Antibody designs against Mini-ribonuclease 3

Target, Mini-ribonuclease 3 from Bacillota: MSEAGMGLAPVIAPMLPDGVPVSQLSPIVLAYIGDAVFEVYVRQMLIAKVVRKPNDLHRAAVRYVSAAAQAKLLRRWEPLLTEEEADIARRGRNAKSGQPPKNADPGEYRHATGLECLVGYLYYRGERDRLETLIGLAFADQPTNA

Starting antibody Fv, with heavy (HC) and light (LC) chains each numbered sequentially: VH: QVQLQESGPGLVKPSETLSLTCTVSGFSVTDGYLHWVRQAPGKGLEWLGVIWPDGETFYNTPFTSRLTISVDTSKNQFSLKLSSVTAADTAVYYCARVKAADSIHWGQGTLVTVSS VL: EIVLTQSPDFQSVTPKEKVTITCRASQSVNSLLHWYQQKPDQSPKLLIKHVSSLASGIPSRFSGSGSGTDFTLTINSLEAEDAATYYCQQAGPEGWTFGQGTKLEIK

In silico complex, binder last:
Amino acid sequence: MSEAGMGLAPVIAPMLPDGVPVSQLSPIVLAYIGDAVFEVYVRQMLIAKVVRKPNDLHRAAVRYVSAAAQAKLLRRWEPLLTEEEADIARRGRNAKSGQPPKNADPGEYRHATGLECLVGYLYYRGERDRLETLIGLAFADQPTNA
Amino acid sequence: QVQLQESGPGLVKPSETLSLTCTVSGFSVTDGYLHWVRQAPGKGLEWLGVIWPDGETFYNTPFTSRLTISVDTSKNQFSLKLSSVTAADTAVYYCARVKAADSIHWGQGTLVTVSS
Amino acid sequence: EIVLTQSPDFQSVTPKEKVTITCRASQSVNSLLHWYQQKPDQSPKLLIKHVSSLASGIPSRFSGSGSGTDFTLTINSLEAEDAATYYCQQAGPEGWTFGQGTKLEIK
Repeated sequence: MSEAGMGLAPVIAPMLPDGVPVSQLSPIVLAYIGDAVFEVYVRQMLIAKVVRKPNDLHRAAVRYVSAAAQAKLLRRWEPLLTEEEADIARRGRNAKSGQPPKNADPGEYRHATGLECLVGYLYYRGERDRLETLIGLAFADQPTNA
Repeated sequence: QVQLQESGPGLVKPSETLSLTCTVSGFSVTDGYLHWVRQAPGKGLEWLGVIWPDGETFYNTPFTSRLTISVDTSKNQFSLKLSSVTAADTAVYYCARVKAADSIHWGQGTLVTVSS
Repeated sequence: EIVLTQSPDFQSVTPKEKVTITCRASQSVNSLLHWYQQKPDQSPKLLIKHVSSLASGIPSRFSGSGSGTDFTLTINSLEAEDAATYYCQQAGPEGWTFGQGTKLEIK
């Protein structure tokens, strides 16, 4: 039945240039998309926990997406990562990136890039359950207002 | 080959400190997450704590006042100290190492009896 | 604080039967749930990682399923060597939690 796919939930499928496997994407490109993917998950988890005014949601999201918060979250991920995932995060931490914000700690910025690189990698591999598990750790030990 | 071996006294008197050492080979004690788990006779597994590669420790809540986990890099060992023991601390003690989530190795376990 | 409750505590089973063991978490564990087998006088042995992935060298008669707070270990055709105690485990970054265990005996 050609109609078997009708009514499927809309999903933004990962898209890559023709013939480019995920393994050939640079860590900076993976972090580029991972920044956006991470923010989508954070905003969804905040809305799912507590419906707030837009300004309150913005302030809450900043606390999760900052370089400091991402560095802390990557540290919590590290004992849970497979060898492959740890390698991807390490390559993101070691990648030569653009200019950090003026007041950013260089170590935190590198660790944040490592997290975003891994998030981008898992996104392109379609590892949704893995992403939900790892990103959900930012919310596991906090009240719903966090 | 990754190996872990627990060692220490098999008998400890009440109120004293239980001290165990896990000697490792095939990896550095600074490479991985190092756990202690115990099992009282006929009972289930009980997680005690972990020491991270950077030396940070996390202890199971009932043990926070009595438990110390430490590393000796020169001997490639890590250790457990549990103070003020009672008969309830009688158990087989295991050390374990997590390199990555898909890579865990256990020691053989050593029985420690707390008795007068 | 996460509590894992297994059911049953004990089960006596006939070889070749299907065995089901459940594990209920007091709160969602987000696929950080694993299953261990332990035979008498042996160290725990990892069977199932991340809810449903077989560990290396584990026979395909073992399987895991579940999500959120409710998880199941299944042995589809029990062998005599499967007599053991089984534990579910939540493996968080700052610590582990084990279920109380399920002991399987062979009739």

All structures and binding effects described here are computed, not measured.

1. Does the antibody bind the target better with LC S31D? Result: Yes, better binding is predicted. In CDR-L1, Ser31 only grazes target Thr133, whereas Asp31 rests against it and forms a salt bridge with target Arg130. The new charge pairing probably explains the gain, and the swap is carried forward.

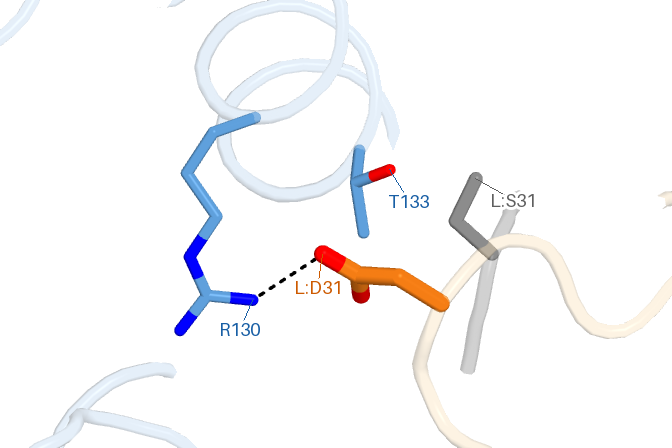
LC S31D with target Arg130 and Thr133, showing the old side chain in gray, the new one in orange and target residues in blue. Here and below, any dashes link polar atoms that lie close in one sampled model; some don't hold up in repeat predictions, and the text doesn't count them.

2. Should HC F58M worry or reassure us? Result: It is a worry, as binding is predicted to worsen greatly. Phe58 in CDR-H2 only brushes target Asn145, yet with methionine the antibody cannot be placed reliably. So faint a contact does not explain the loss. Phe58 stays.

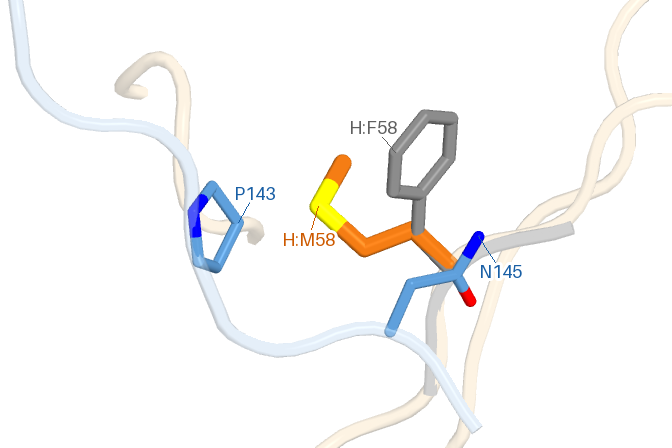
HC F58M laid onto the earlier design's pose, with target Pro143 and Asn145.

3. Is HC Y59T predicted to improve on the best design so far? Result: No, it is a large step backward. Tyr59 in CDR-H2 hardly reaches target Asn145, and the threonine design has no dependable binding position. The ring may support the antibody's own structure, though the contacts cannot show this. Tyr59 stays.

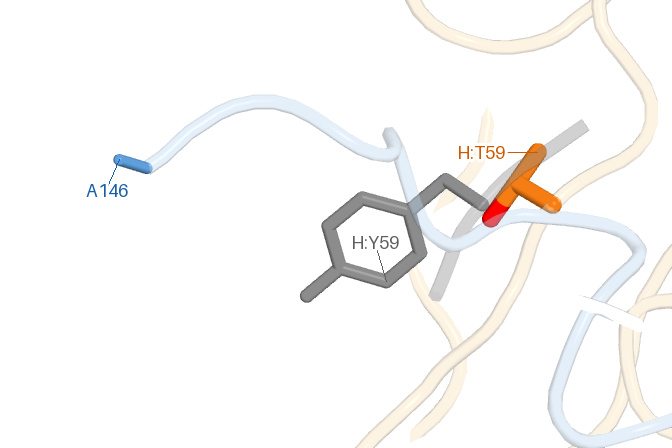
HC Y59T with target Ala146.

4. Is HC D102A expected to increase affinity? Result: No, a large decrease is expected. Asp102 in CDR-H3 lies against target Thr82 and Glu83 and hydrogen-bonds to the Glu83 backbone, despite that residue's like charge. With alanine, the modelled complex becomes uncertain. Aspartate's fit apparently outweighs any repulsion, and it is retained.

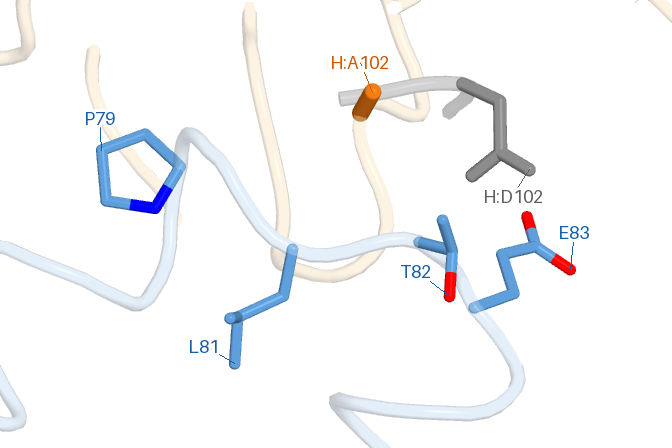
HC D102A laid onto the earlier design's pose, with target Pro79, Leu81, Thr82 and Glu83.

5. Which direction does predicted binding move with HC A100K? Result: Sharply downward. Ala100 in CDR-H3 sits against target Glu83. Lysine could in principle pair with that acid, but no convincing arrangement emerges, perhaps because the side chain is too long for the space. The swap is dropped.

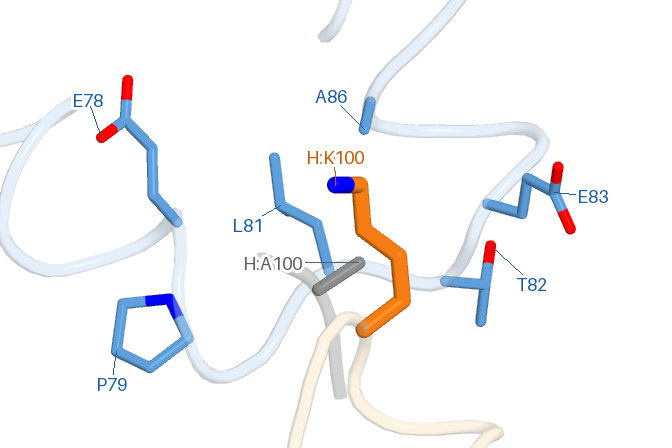
HC A100K with target Glu78, Pro79, Leu81, Thr82, Glu83 and Ala86.

6. Does the antibody bind better with LC D31Y? Result: No, far worse binding is predicted. Asp31 pairs with target Arg130 and leans on target Thr133, while tyrosine leaves the antibody's placement in doubt. A bulky, neutral ring cannot make the salt bridge, which likely contributes to the loss. Asp31 stays.

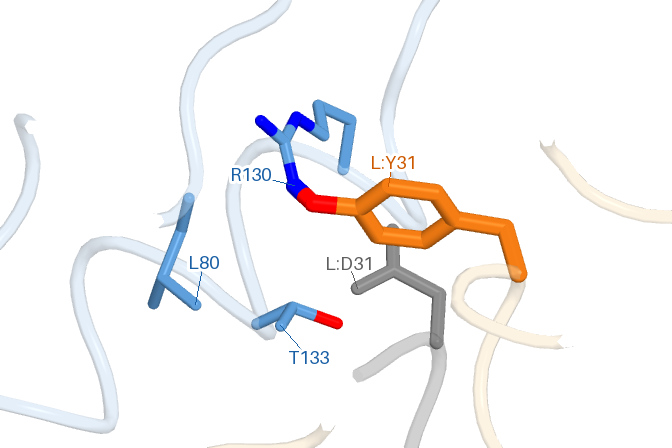
LC D31Y with target Leu80, Arg130 and Thr133.

7. Is LC E94R cause for concern or for optimism? Result: Concern, since predicted binding falls steeply. Glu94 in CDR-L3 forms a salt bridge with target Arg76 and touches target Pro143. The arginine design yields no trustworthy complex, plausibly because attraction to Arg76 turns into repulsion. Glu94 stays.

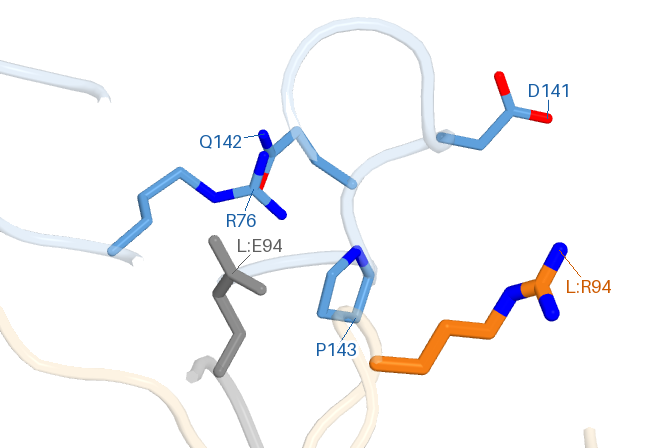
LC E94R laid onto the earlier design's pose, with target Arg76, Asp141, Gln142 and Pro143.

8. Is HC A100N predicted to improve on the best design so far? Result: Yes, it is an improvement. Where Ala100 simply rests against target Glu83, Asn100 hydrogen-bonds to it. A compact amide donor seems well suited to this acidic neighbor. The swap is carried forward alongside LC S31D.

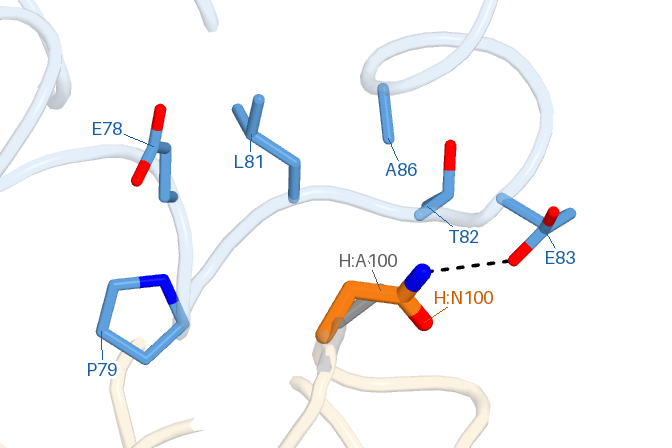
HC A100N with target Glu83 and nearby residues.

9. With HC Asn100 in place, is HC D102A expected to increase affinity? Result: No, a large decrease is again expected. Asp102's contacts with target Thr82 and Glu83, including the backbone hydrogen bond, disappear, and alanine makes no consistent contact of its own. Asn100 evidently cannot compensate, so Asp102 stays.

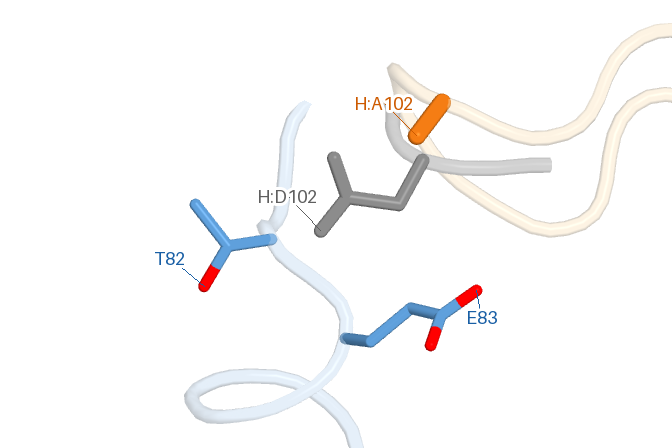
HC D102A with target Thr82 and Glu83.

10. Which direction does predicted binding move with HC A101F? Result: Far downward. Ala101 in CDR-H3 makes backbone-to-backbone hydrogen bonds with target Pro79 and Leu81 and nestles against Leu80. Phenylalanine keeps these and adds packing against target Leu81 and Thr82, but the antibody shifts. HC Trp52 now meets target Lys72, while HC Asp102 loses target Thr82 and LC His50 loses its hydrogen bond to the target Leu80 backbone. The ring's bulk probably disturbs the surrounding fit, and Ala101 stays.

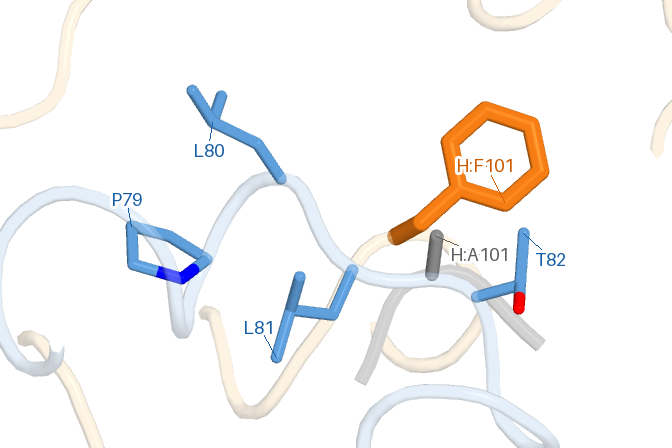
HC A101F with target Pro79, Leu80, Leu81 and Thr82.

11. Does the antibody bind better with HC D102N? Result: No, modelled binding is far worse. Asparagine preserves the hydrogen bond to the target Glu83 backbone but loses aspartate's close fit against target Thr82 and Glu83. That bond alone appears insufficient, although the contacts do not fully explain so large a drop. Asp102 stays.

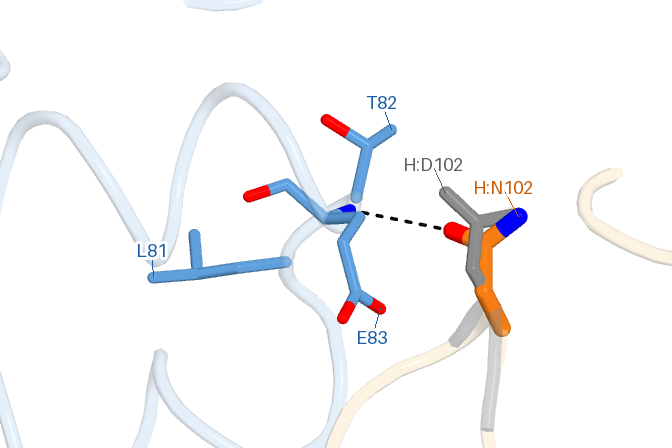
HC D102N with target Leu81, Thr82 and Glu83.

12. Should HC N100S worry or reassure us? Result: It is a worry, as binding is predicted to weaken. Serine loses asparagine's hydrogen bond to target Glu83 and only skims target Glu78, Pro79, Leu81 and Glu83, perhaps being too short to bond. HC Trp52 gains contact with target Lys72 without making up the difference. Asn100 stays.

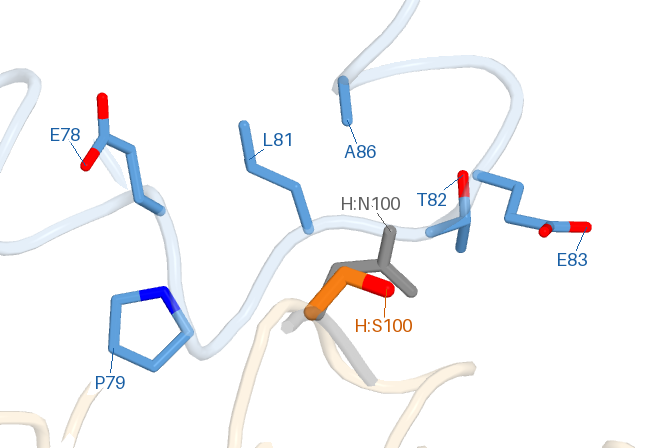
HC N100S with target residues including Glu78, Pro79, Leu81 and Glu83.

13. Is LC N30G predicted to improve on the best design so far? Result: Yes, it is a step forward. Asparagine and glycine alike only graze target Thr133 from CDR-L1, and the new contacts appear elsewhere. LC Asp31 adds a backbone hydrogen bond to target Thr133, while HC Phe58 and Tyr59 settle against target Asn145 and Ala146, respectively. Glycine's flexibility may let the antibody seat itself better. The swap is carried forward.

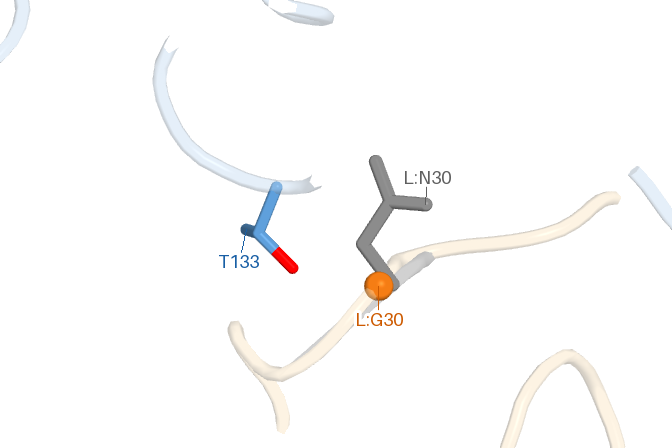
LC N30G with target Thr133, the old binder laid onto the new pose.

14. Is HC N100V expected to increase affinity? Result: No, a decrease is expected. Valine touches target Glu83, but its nonpolar side chain cannot replace asparagine's hydrogen bond. HC Ala101 gains contact with target Leu80, while HC Phe58, HC Tyr59 and LC Glu94 lose their packing against target Asn145, Ala146 and Pro143, respectively. Both the local and distant losses may contribute, and Asn100 stays.

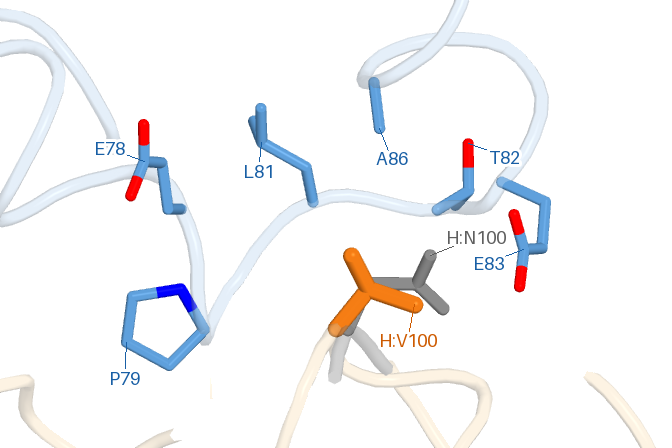
HC N100V with target Glu83 and nearby residues.

The best design overall is design 13, which combines LC N30G/S31D with HC A100N. Its interface is modelled with confidence, and it is predicted to bind far better than the start.

Final sequence: VH: QVQLQESGPGLVKPSETLSLTCTVSGFSVTDGYLHWVRQAPGKGLEWLGVIWPDGETFYNTPFTSRLTISVDTSKNQFSLKLSSVTAADTAVYYCARVKNADSIHWGQGTLVTVSS VL: EIVLTQSPDFQSVTPKEKVTITCRASQSVGDLLHWYQQKPDQSPKLLIKHVSSLASGIPSRFSGSGSGTDFTLTINSLEAEDAATYYCQQAGPEGWTFGQGTKLEIK

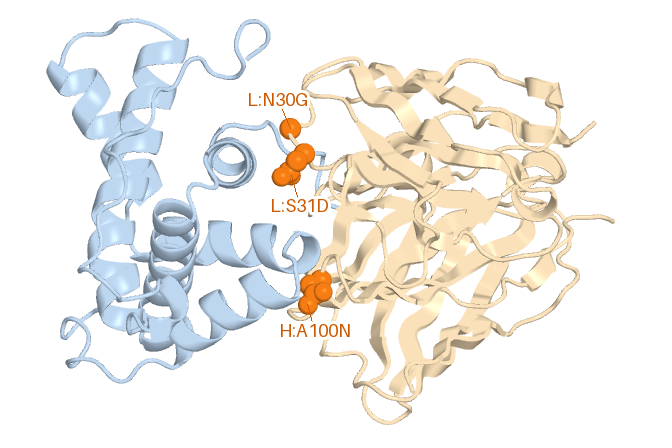
The final complex, with the target in pale blue, the antibody in pale orange and side chains that differ from the start as orange spheres.

The predictions favor a CDR-H3 that closely follows the target from Pro79 to Glu83. That means a compact hydrogen-bonding amide at HC Asn100, a small side chain at HC Ala101, and aspartate over alanine or asparagine at HC position 102. They also favor acids at LC Asp31 and Glu94, facing target Arg130 and Arg76, and glycine at LC position 30. Aromatic HC Phe58 and Tyr59 are worth keeping near the target's C-terminal tail. Further modelled contacts, untested by swaps, include HC Tyr33 against target Glu78 and Pro79, and LC Leu32 and Pro93 against target Leu80.

The predictions argue against lysine, serine or valine in place of HC Asn100, a bulky ring at HC position 101, and removing or reversing the charge of either LC acid. They also caution against treating a residue as dispensable just because its contact with the target looks slight.